The target is protein unc-45 homolog A, a myosin co-chaperone, and the binder is a minibinder of 93 residues.

Target sequence: MSQDSSALREEGNNHFKAGDVQQALTCYTKALKISDCPSESAVLYRNRSACYLKLEDYTKAEEDATKSLDVDPGDIKARFRRAQALQKLGRLDQAFMDVQKCAQLEPKNKAFQDLLRQLGAQIQQKATQLSSTDSRVQQMFKLLLDSSAPIADRQKAAQNLVVLSREDAGAEQIFRNDGVKLLQNLLESKQEELILSALRTLVGLCTGHQSRTEFGHP

Starting binder: MKEVKDFLIERMAKLGGISEEEVREILKNISENFEDLGRRLELLMDIGEIVYKKIKNSDPEMAKKILEILDAGLKEFLEEVFEAIREKEKKKR

Co-folded model of the target and the binder:
Amino acid sequence: MSQDSSALREEGNNHFKAGDVQQALTCYTKALKISDCPSESAVLYRNRSACYLKLEDYTKAEEDATKSLDVDPGDIKARFRRAQALQKLGRLDQAFMDVQKCAQLEPKNKAFQDLLRQLGAQIQQKATQLSSTDSRVQQMFKLLLDSSAPIADRQKAAQNLVVLSREDAGAEQIFRNDGVKLLQNLLESKQEELILSALRTLVGLCTGHQSRTEFGHP
Amino acid sequence: MKEVKDFLIERMAKLGGISEEEVREILKNISENFEDLGRRLELLMDIGEIVYKKIKNSDPEMAKKILEILDAGLKEFLEEVFEAIREKEKKKR
Repeated sequence: MSQDSSALREEGNNHFKAGDVQQALTCYTKALKISDCPSESAVLYRNRSACYLKLEDYTKAEEDATKSLDVDPGDIKARFRRAQALQKLGRLDQAFMDVQKCAQLEPKNKAFQDLLRQLGAQIQQKATQLSSTDSRVQQMFKLLLDSSAPIADRQKAAQNLVVLSREDAGAEQIFRNDGVKLLQNLLESKQEELILSALRTLVGLCTGHQSRTEFGHP
Repeated sequence: MKEVKDFLIERMAKLGGISEEEVREILKNISENFEDLGRRLELLMDIGEIVYKKIKNSDPEMAKKILEILDAGLKEFLEEVFEAIREKEKKKR
């Protein structure tokens, strides 16, 4: 009886409105299995992407929104869902392009304008943080490599690099400045504290940071 | 080479409270199925090689300090690996 894909979609919509996101997801998934209409499948993918957003599965939200857009590139709702997923995945430039398209089609839509401003600020903040962090990383390595600098200053620089290695921006800039090689050279130092700090920094680079998957890998 | 890999696997097994064979299976899994963790494992293997060579040329007190830092990193990495595997298995259900 409820094996009709349209009826399952309507049941899913009712669950979604009621806040029963997992039940809505189940309904849309069942409907997709029996749907043989591309335009209905596009709507189902769009709706399921909204479920995945609520469940904070941003990878699947992006995938479903893309599948919907493959059939209906003009679907503003699907494009906005993809932008929201991409924002949470940290793919900010792609998110910005998607919501910019939405805002071109509906210029007075407040949700689109709000997301554009958020993404613009996020992109600028990330660029500023990376530039500031880059300067700090370069200064720390300059001190570490200066054998004429006071040992206390060199040790403090080494300790600062340990801290930076556990931060996304710091790790990114350490990799971009050939820091792994420089740290390996410090392991040949005769200064015990520099050796241990270099090792702590290298180990810190191996801890989980989302942005490291995008930088520093040869 | 193989000595460095065996060195790291032995330490991970002790730190994780699991067998060396289980560690080998886990590392193969993350190398094949987890792009980010796989890349970080490669860096950790490079660090392991450096440590392996360094402790051979270090007095016992310094070698102990070096190994303590490595072990803390290996333990943290293993915890991230277990979490990632558990999360992936949840999504399959």

The site is a mostly helical surface where the target's Leu196, Leu199, Leu202 and Cys206 lie among polar residues such as Arg166, Glu192 and Thr207. The binder meets it with helices 3 and 4. Every structure and verdict here comes from computation, not measurement. Edits are always to the binder, and each round is compared with the reference, the best design so far.

True or false: p.Lys65Tyr/p.Ile69Val/p.Glu76Lys barely changes predicted binding. On helix 4, Lys65 and Glu76 form salt bridges with the target's Glu192 and Arg166, while Ile69 rests on its Leu196, Leu199 and Arg200.

False; predicted binding deteriorates sharply, and no reliable pose emerges. Tyrosine cannot keep a salt bridge, lysine may repel Arg166, and valine offers less nonpolar surface. Any of these could contribute.

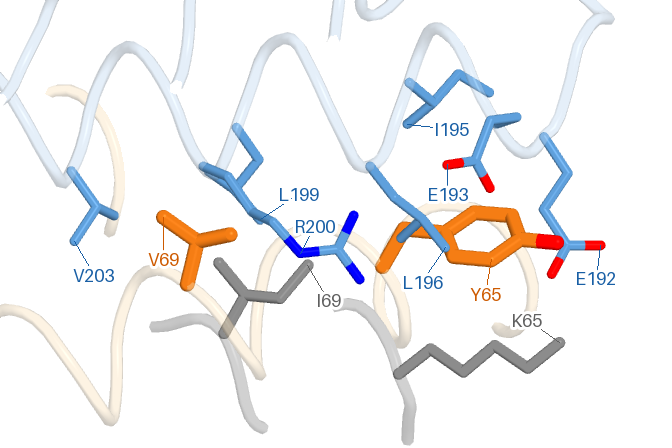
Binder edits p.Ile69Val/p.Lys65Tyr overlaid on the reference pose near the target's Glu192, Leu196 and Leu199, with old side chains gray, new ones orange and target residues blue. Dashes in these pictures mark polar contacts in a single prediction; the text goes by what most predictions agree on, which may be fewer bonds.

Does p.Arg39Gln/p.Ile69Lys/p.Lys91Tyr help or hurt? Arg39, on helix 3, hydrogen-bonds to the target's Thr213 backbone, Ile69 covers its Leu196 and Leu199, and Lys91 only grazes its Lys60.

It hurts predicted binding badly, leaving the binder without a trustworthy placement. A plausible cause is Lys69, which would bring positive charge against leucines and beside the target's Arg200.

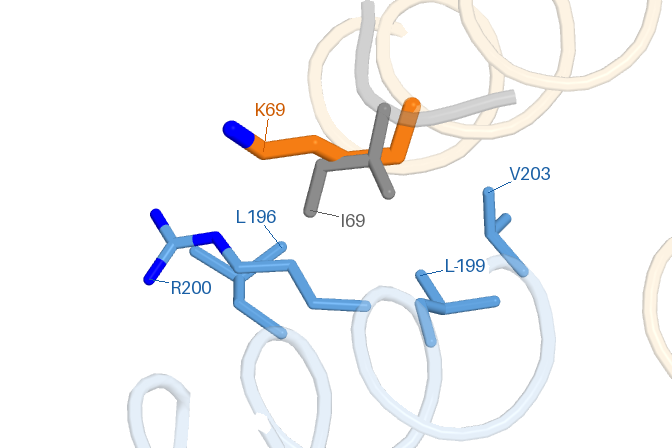
Binder edit p.Ile69Lys with the target's Leu196, Leu199 and Arg200.

Suppose you are considering ordering p.Leu44Ala/p.Lys65Tyr/p.Phe77Tyr. Should it bind better or worse than the reference? Leu44 lies against the target's Cys206, which Phe77 just brushes, and Lys65 pairs with its Glu192.

Worse; expected binding drops steeply, and the pose is uncertain. Alanine probably leaves a gap at Cys206, while Tyr65 again gives up a charge pair.

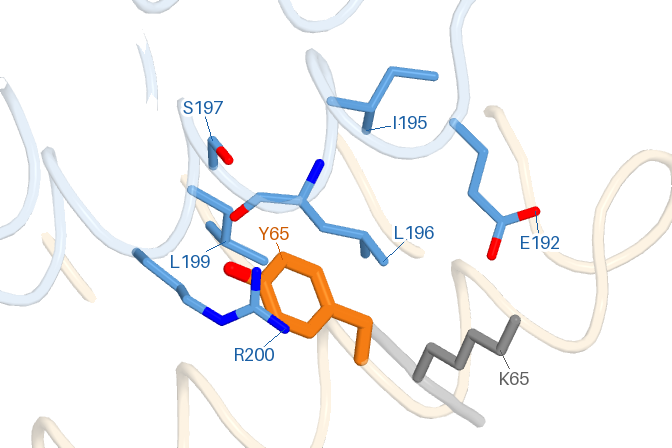
Binder edit p.Lys65Tyr overlaid on the reference pose near the target's Glu192 and Leu196.

True or false: p.Leu43Ile/p.Leu44Arg/p.Ile69Ala has little effect on modelled binding. Leu43 nestles against the target's Phe175, Leu205 and Cys206, Leu44 shares Cys206, and Ile69 sits on the Leu196 patch.

False; modelled binding falls greatly, with no dependable pose. Arginine would put charge into a nonpolar contact, and alanine would uncover the target's leucines, so the fit probably suffers on both helices.

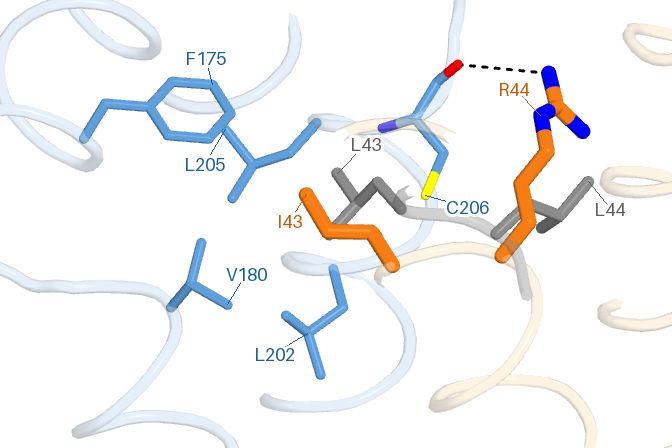
Binder edits p.Leu43Ile/p.Leu44Arg with the target's Phe175, Leu205 and Cys206.

Does p.Asp36Asn/p.Ile47Met/p.Lys54Arg help or hurt? Along helix 3, Asp36 touches the target's Thr213, Ile47 meets its Leu202, and Lys54 leans on its Ile195 and hydrogen-bonds to its Leu187 backbone.

It hurts predicted binding. Met47 and Arg54 keep the same partners, but Asn36 moves to the target's Gln210. The binder's Leu44 loses Cys206, while its Glu76 gains a hydrogen bond to Thr207. Looser nonpolar packing may outweigh that gain.

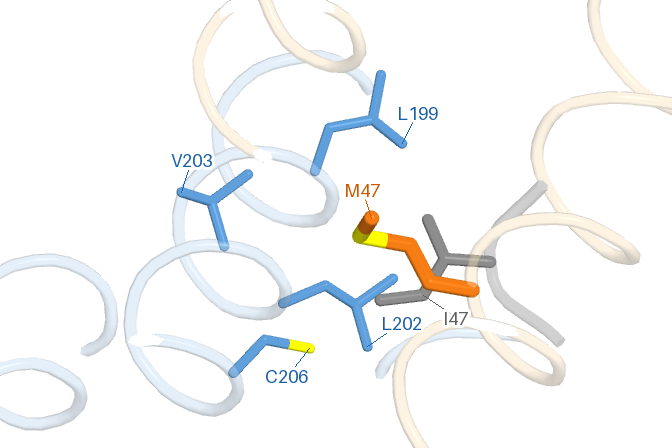
Binder edit p.Ile47Met with the target's Leu199, Leu202 and Cys206.

Before you order p.Met62Leu/p.Lys91Arg/p.Lys92Leu, would you expect stronger or weaker binding? Met62, on helix 4, touches the target's Glu192, Ile195 and Leu196. Near the binder's end, Lys91 skims the target's Lys60 and Lys92 has no lasting partner.

Stronger; predicted binding improves, and this variant becomes the reference. Leu62 touches only Glu192, Arg91 and Leu92 make no persistent contact, and the binder's Arg40 stops leaning on Thr207. The contacts do not explain the gain.

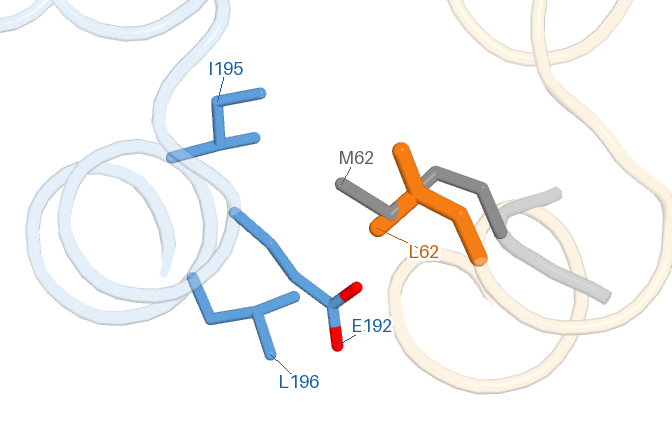
Binder edit p.Met62Leu with the target's Glu192, Ile195 and Leu196.

True or false: p.Asp46Thr/p.Glu80Met/p.Lys90Arg leaves predicted binding much the same. Asp46 grazes the target's Gln184, Glu80 lies on its Thr207 and hydrogen-bonds to its Gly208 backbone, and Lys90 has no regular partner.

False; predicted binding improves, and these edits join the previous three in the reference. Thr46 still only grazes Gln184, and Arg90 stays free. Met80 keeps Thr207 but loses the hydrogen bond. Shedding two acidic groups might ease burial, though no single edit can take the credit.

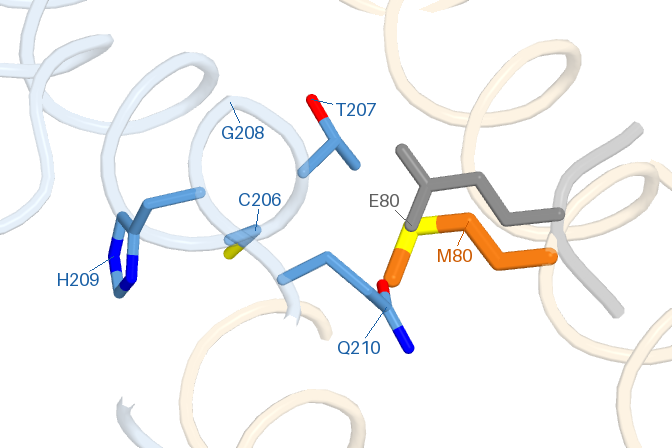
Binder edit p.Glu80Met with the target's Thr207 and Gly208.

Does p.Arg40Ile/p.Ile47Leu/p.Glu76Asp help or hurt? In the current reference, Arg40 hydrogen-bonds to the backbone of the target's Cys206 and His209. Ile47 meets its Leu202, and Glu76 pairs with its Arg166 and hydrogen-bonds to its Thr207.

It hurts greatly in the prediction. Leu47 adds contact with Leu199, but Ile40 and Asp76 merely rest on Cys206 and Thr207. Isoleucine's side chain cannot hydrogen-bond, and aspartate seems too short to reach Arg166 despite having the same charge.

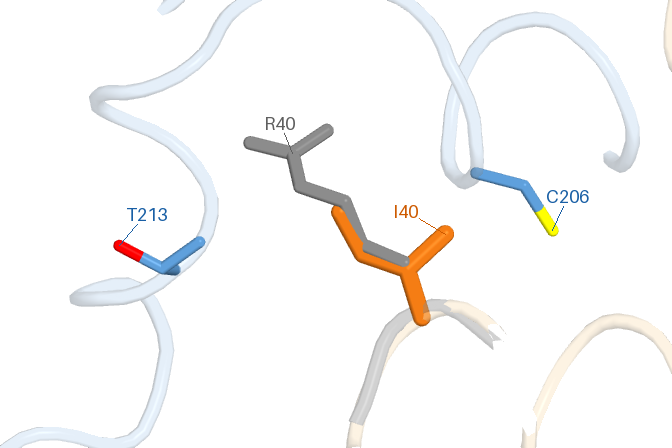
Binder edit p.Arg40Ile near the target's Cys206 and Thr213, with the reference overlaid on the new pose.

If you order p.Arg39Tyr/p.Leu62Ile/p.Glu76Arg, should it bind better or worse? Arg39 now has no stable partner, Leu62 touches the target's Glu192, and Glu76 links its Arg166 and Thr207.

Much worse, by prediction. Tyr39 remains unengaged and Ile62 keeps Glu192. Arg76 still touches Thr207 but loses both the hydrogen bond and the salt bridge, making charge reversal near Arg166 the likeliest cause.

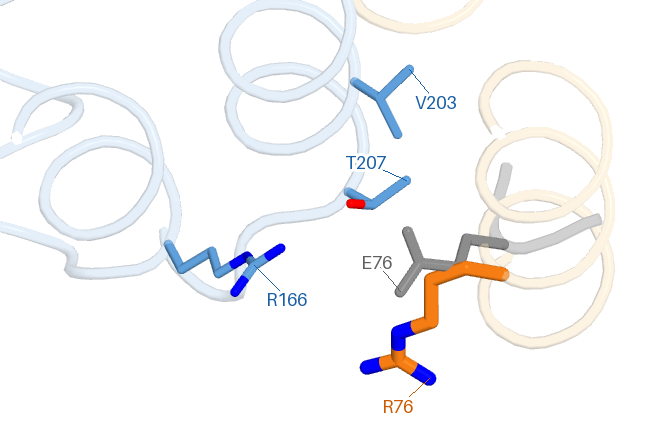
Binder edit p.Glu76Arg with the target's Arg166 and Thr207.

True or false: computed binding hardly moves with p.Arg39Asn/p.Arg40Glu/p.Lys65Tyr. Arg39 is unengaged, Arg40 holds the target's backbone at Cys206 and His209, and Lys65 pairs with its Glu192.

False; computed binding deteriorates severely, and no convincing pose is found. Glutamate cannot donate hydrogen bonds to backbone carbonyls as arginine can, and tyrosine lacks lysine's charge, so anchors at both ends of the site probably go.

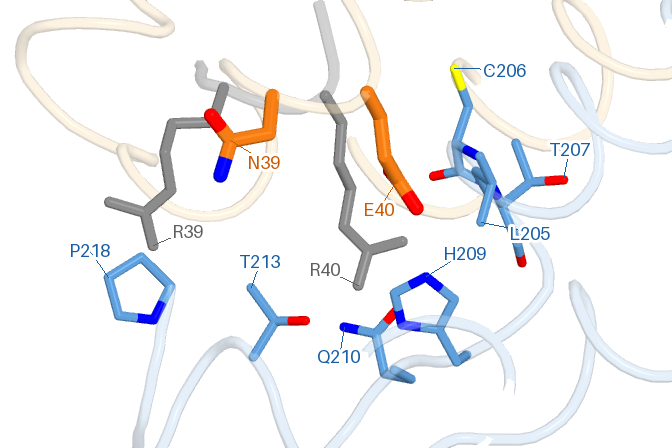
Binder edits p.Arg40Glu/p.Arg39Asn overlaid on the reference pose near the target's Cys206, His209 and Thr213.

Does p.Ile47Ala/p.Ile69Asn/p.Glu76Asp help or hurt? The isoleucines cover the target's Leu202, Leu196 and Leu199, and Glu76 reaches its Arg166 and Thr207.

It hurts, giving a plain predicted drop. Ala47 scarcely reaches Leu202, and Asp76 again loses its polar links. Asn69 gives up Leu196 but hydrogen-bonds to Arg200, which may soften the loss. Elsewhere, the binder's Thr46 settles against Gln184 and its Ile66 leaves Leu199.

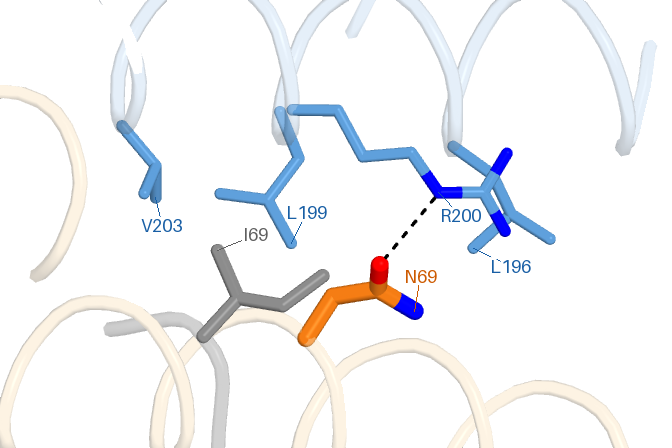
Binder edit p.Ile69Asn with the target's Leu196, Leu199 and Arg200.

You are weighing an order for p.Arg39His/p.Val51Leu/p.Glu76Tyr. Is it likely to bind better or worse? Arg39 is free, Val51 sits on the target's Leu199, and Glu76 bonds to its Arg166 and Thr207.

Far worse in the model. His39 stays free, Leu51 keeps Leu199, and Tyr76 only lies against Thr207. The binder's Leu62 gains Leu196, but its Leu43 loses Phe175 and its Lys54 loses Ile195. The missing salt bridge and shifted packing may both matter.

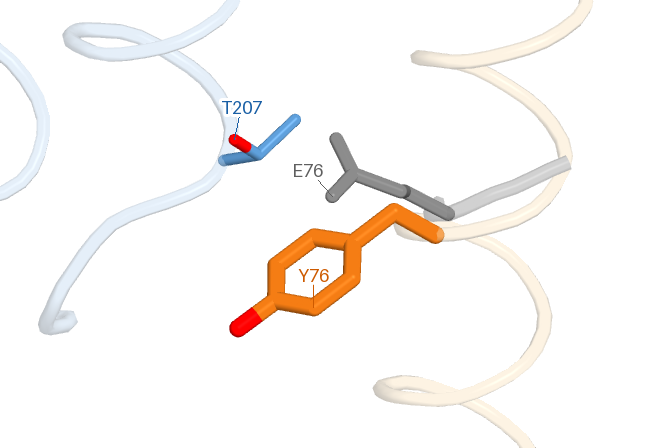
Binder edit p.Glu76Tyr near the target's Thr207, with the reference overlaid on the new pose.

True or false: p.Arg40Trp/p.Leu44Tyr/p.Met80Leu makes little difference to expected binding. Arg40 and Leu44 both meet the target's Cys206, the former also through a backbone hydrogen bond, and Met80 rests on its Thr207.

False; expected binding falls a long way, and the binder cannot be placed with confidence. Two bulky rings may crowd Cys206, and tryptophan is unlikely to reproduce arginine's hydrogen bonds.

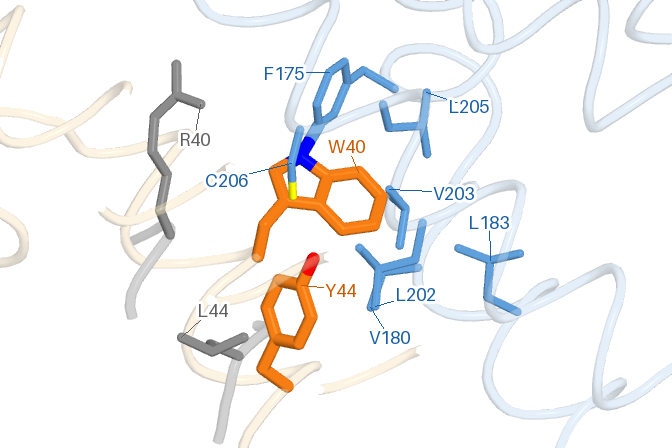
Binder edits p.Arg40Trp/p.Leu44Tyr with the target's Phe175, Leu202 and Cys206.

Does p.Asp36Tyr/p.Leu43Tyr/p.Ile66Tyr help or hurt? Asp36 touches the target's Thr213, Leu43 fits among its Phe175, Val180, Leu205 and Cys206, and Ile66 meets its Leu199.

It hurts predicted binding heavily. Tyr36 moves to Gln210, and Tyr43 retains only Cys206, suggesting a pocket unsuited to its larger, polar-tipped ring. Tyr66 spreads onto Ile195 and Leu196, and the binder's Ile47 gains Val203, but its Lys54 loses Ile195.

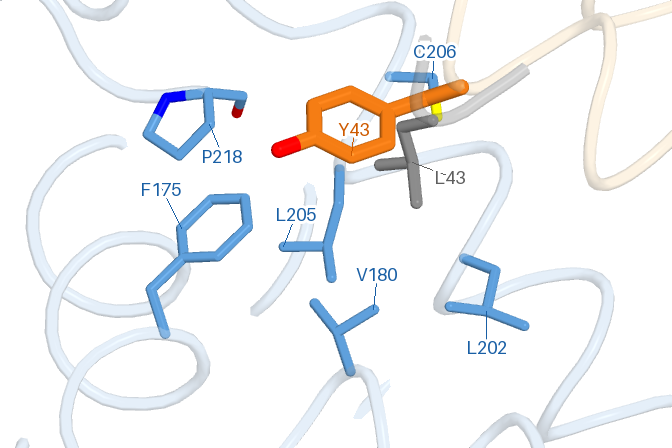
Binder edit p.Leu43Tyr with the target's Phe175, Val180, Leu205 and Cys206.

Would an order of p.Arg40Gln/p.Lys54Glu/p.Ile66Leu be expected to bind better or worse? Arg40 and Lys54 hydrogen-bond to the target's backbone, at Cys206 and His209 and at Leu187 respectively, while Ile66 touches its Leu199.

Worse; predicted binding plunges, with no credible pose. Glutamine is shorter than arginine and uncharged, and glutamate cannot replace lysine as a donor, so helix 3 probably loses its hold at both ends.

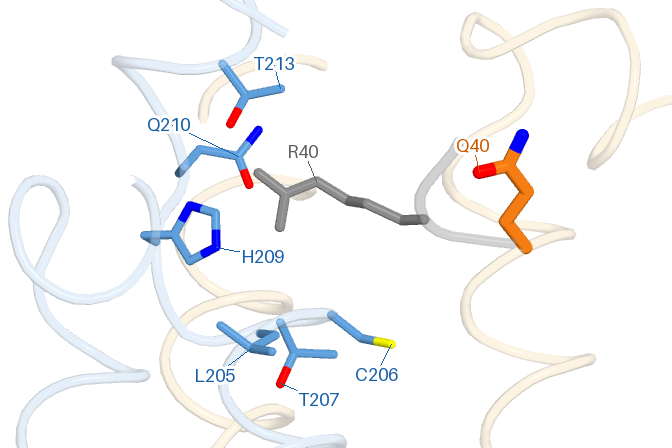
Binder edit p.Arg40Gln overlaid on the reference pose near the target's Cys206 and His209.

True or false: p.Ile47Met/p.Leu62Val/p.Ile69Leu changes modelled binding very little. Ile47 meets the target's Leu202, Leu62 its Glu192, and Ile69 its Leu196, Leu199 and Arg200.

False; modelled binding deteriorates greatly. Val62 and Leu69 keep their partners, and Met47 adds Leu199 and Val203 while the binder's Val51 loses Leu199. Side-chain shape may matter, but the contacts do not account for so large a drop.

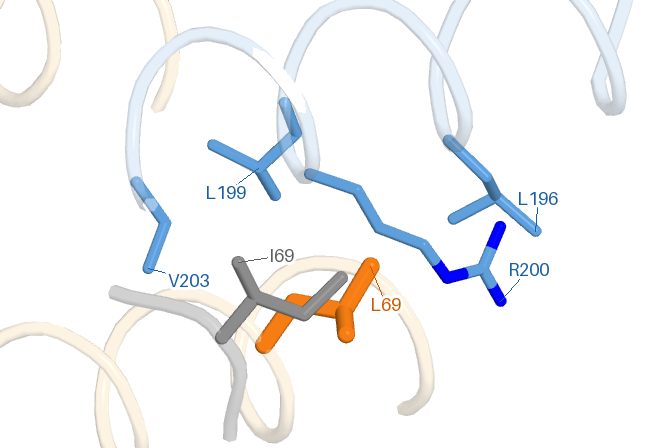
Binder edit p.Ile69Leu with the target's Leu196, Leu199 and Arg200.

Does p.Ile50Gln/p.Met80Glu/p.Phe82Ile help or hurt? Ile50 lies against the target's Gln184 and Leu187, Met80 rests on its Thr207, and Phe82 has no consistent partner.

Neither; predicted binding is about the same, and the reference stays. Gln50 keeps both partners and adds hydrogen bonds to Gln184 and Glu188, which suits this partly polar edge. Glu80 trades Thr207 for a hydrogen bond to the Gly208 backbone, and Ile82 stays free. The edits may be individually neutral or may cancel.

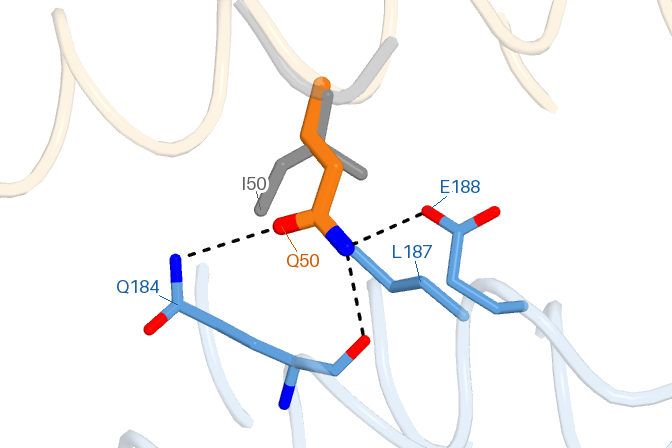
Binder edit p.Ile50Gln with the target's Gln184, Leu187 and Glu188.

The best design overall carries p.Asp46Thr/p.Met62Leu/p.Glu80Met/p.Lys90Arg/p.Lys91Arg/p.Lys92Leu, from rounds six and seven. It is predicted to bind better than the start, with a confidently modelled interface.

Final binder: MKEVKDFLIERMAKLGGISEEEVREILKNISENFEDLGRRLELLMTIGEIVYKKIKNSDPELAKKILEILDAGLKEFLEMVFEAIREKERRLR

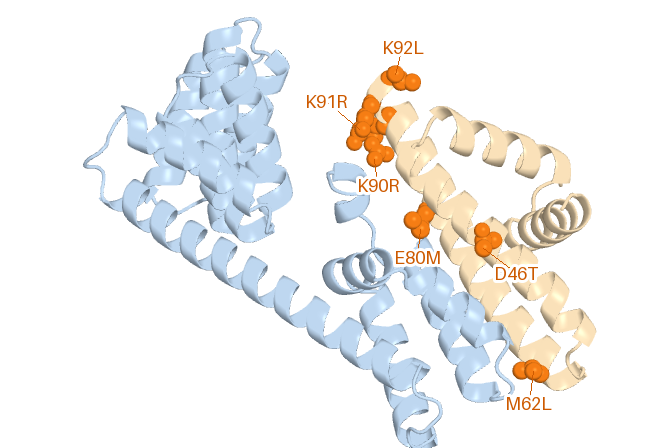
The whole final complex, with the target pale blue, the binder pale orange and side chains that differ from the start as orange spheres.

The predictions favor a closely fitted aliphatic core. That means the binder's Leu43 in the target's Phe175 pocket, Leu44 on Cys206, Ile47 on Leu202, and Val51, Ile66 and Ile69 around Leu199. Around that core they favor long, charged side chains: the binder's Arg40 and Lys54 donating hydrogen bonds to the target's backbone, Lys65 pairing with Glu192, and Glu76 reaching Arg166 and Thr207.

Edits always came in groups, so these preferences are inferences. The gains came from edits at the rim or away from the target, and binder positions 50 and 80 appear to accept polar or nonpolar residues. The predictions argue against shortening or reversing the charged anchors, and against putting rings, charges or gaps into the core, where even swaps among similar nonpolar residues appear only in weaker predicted binders.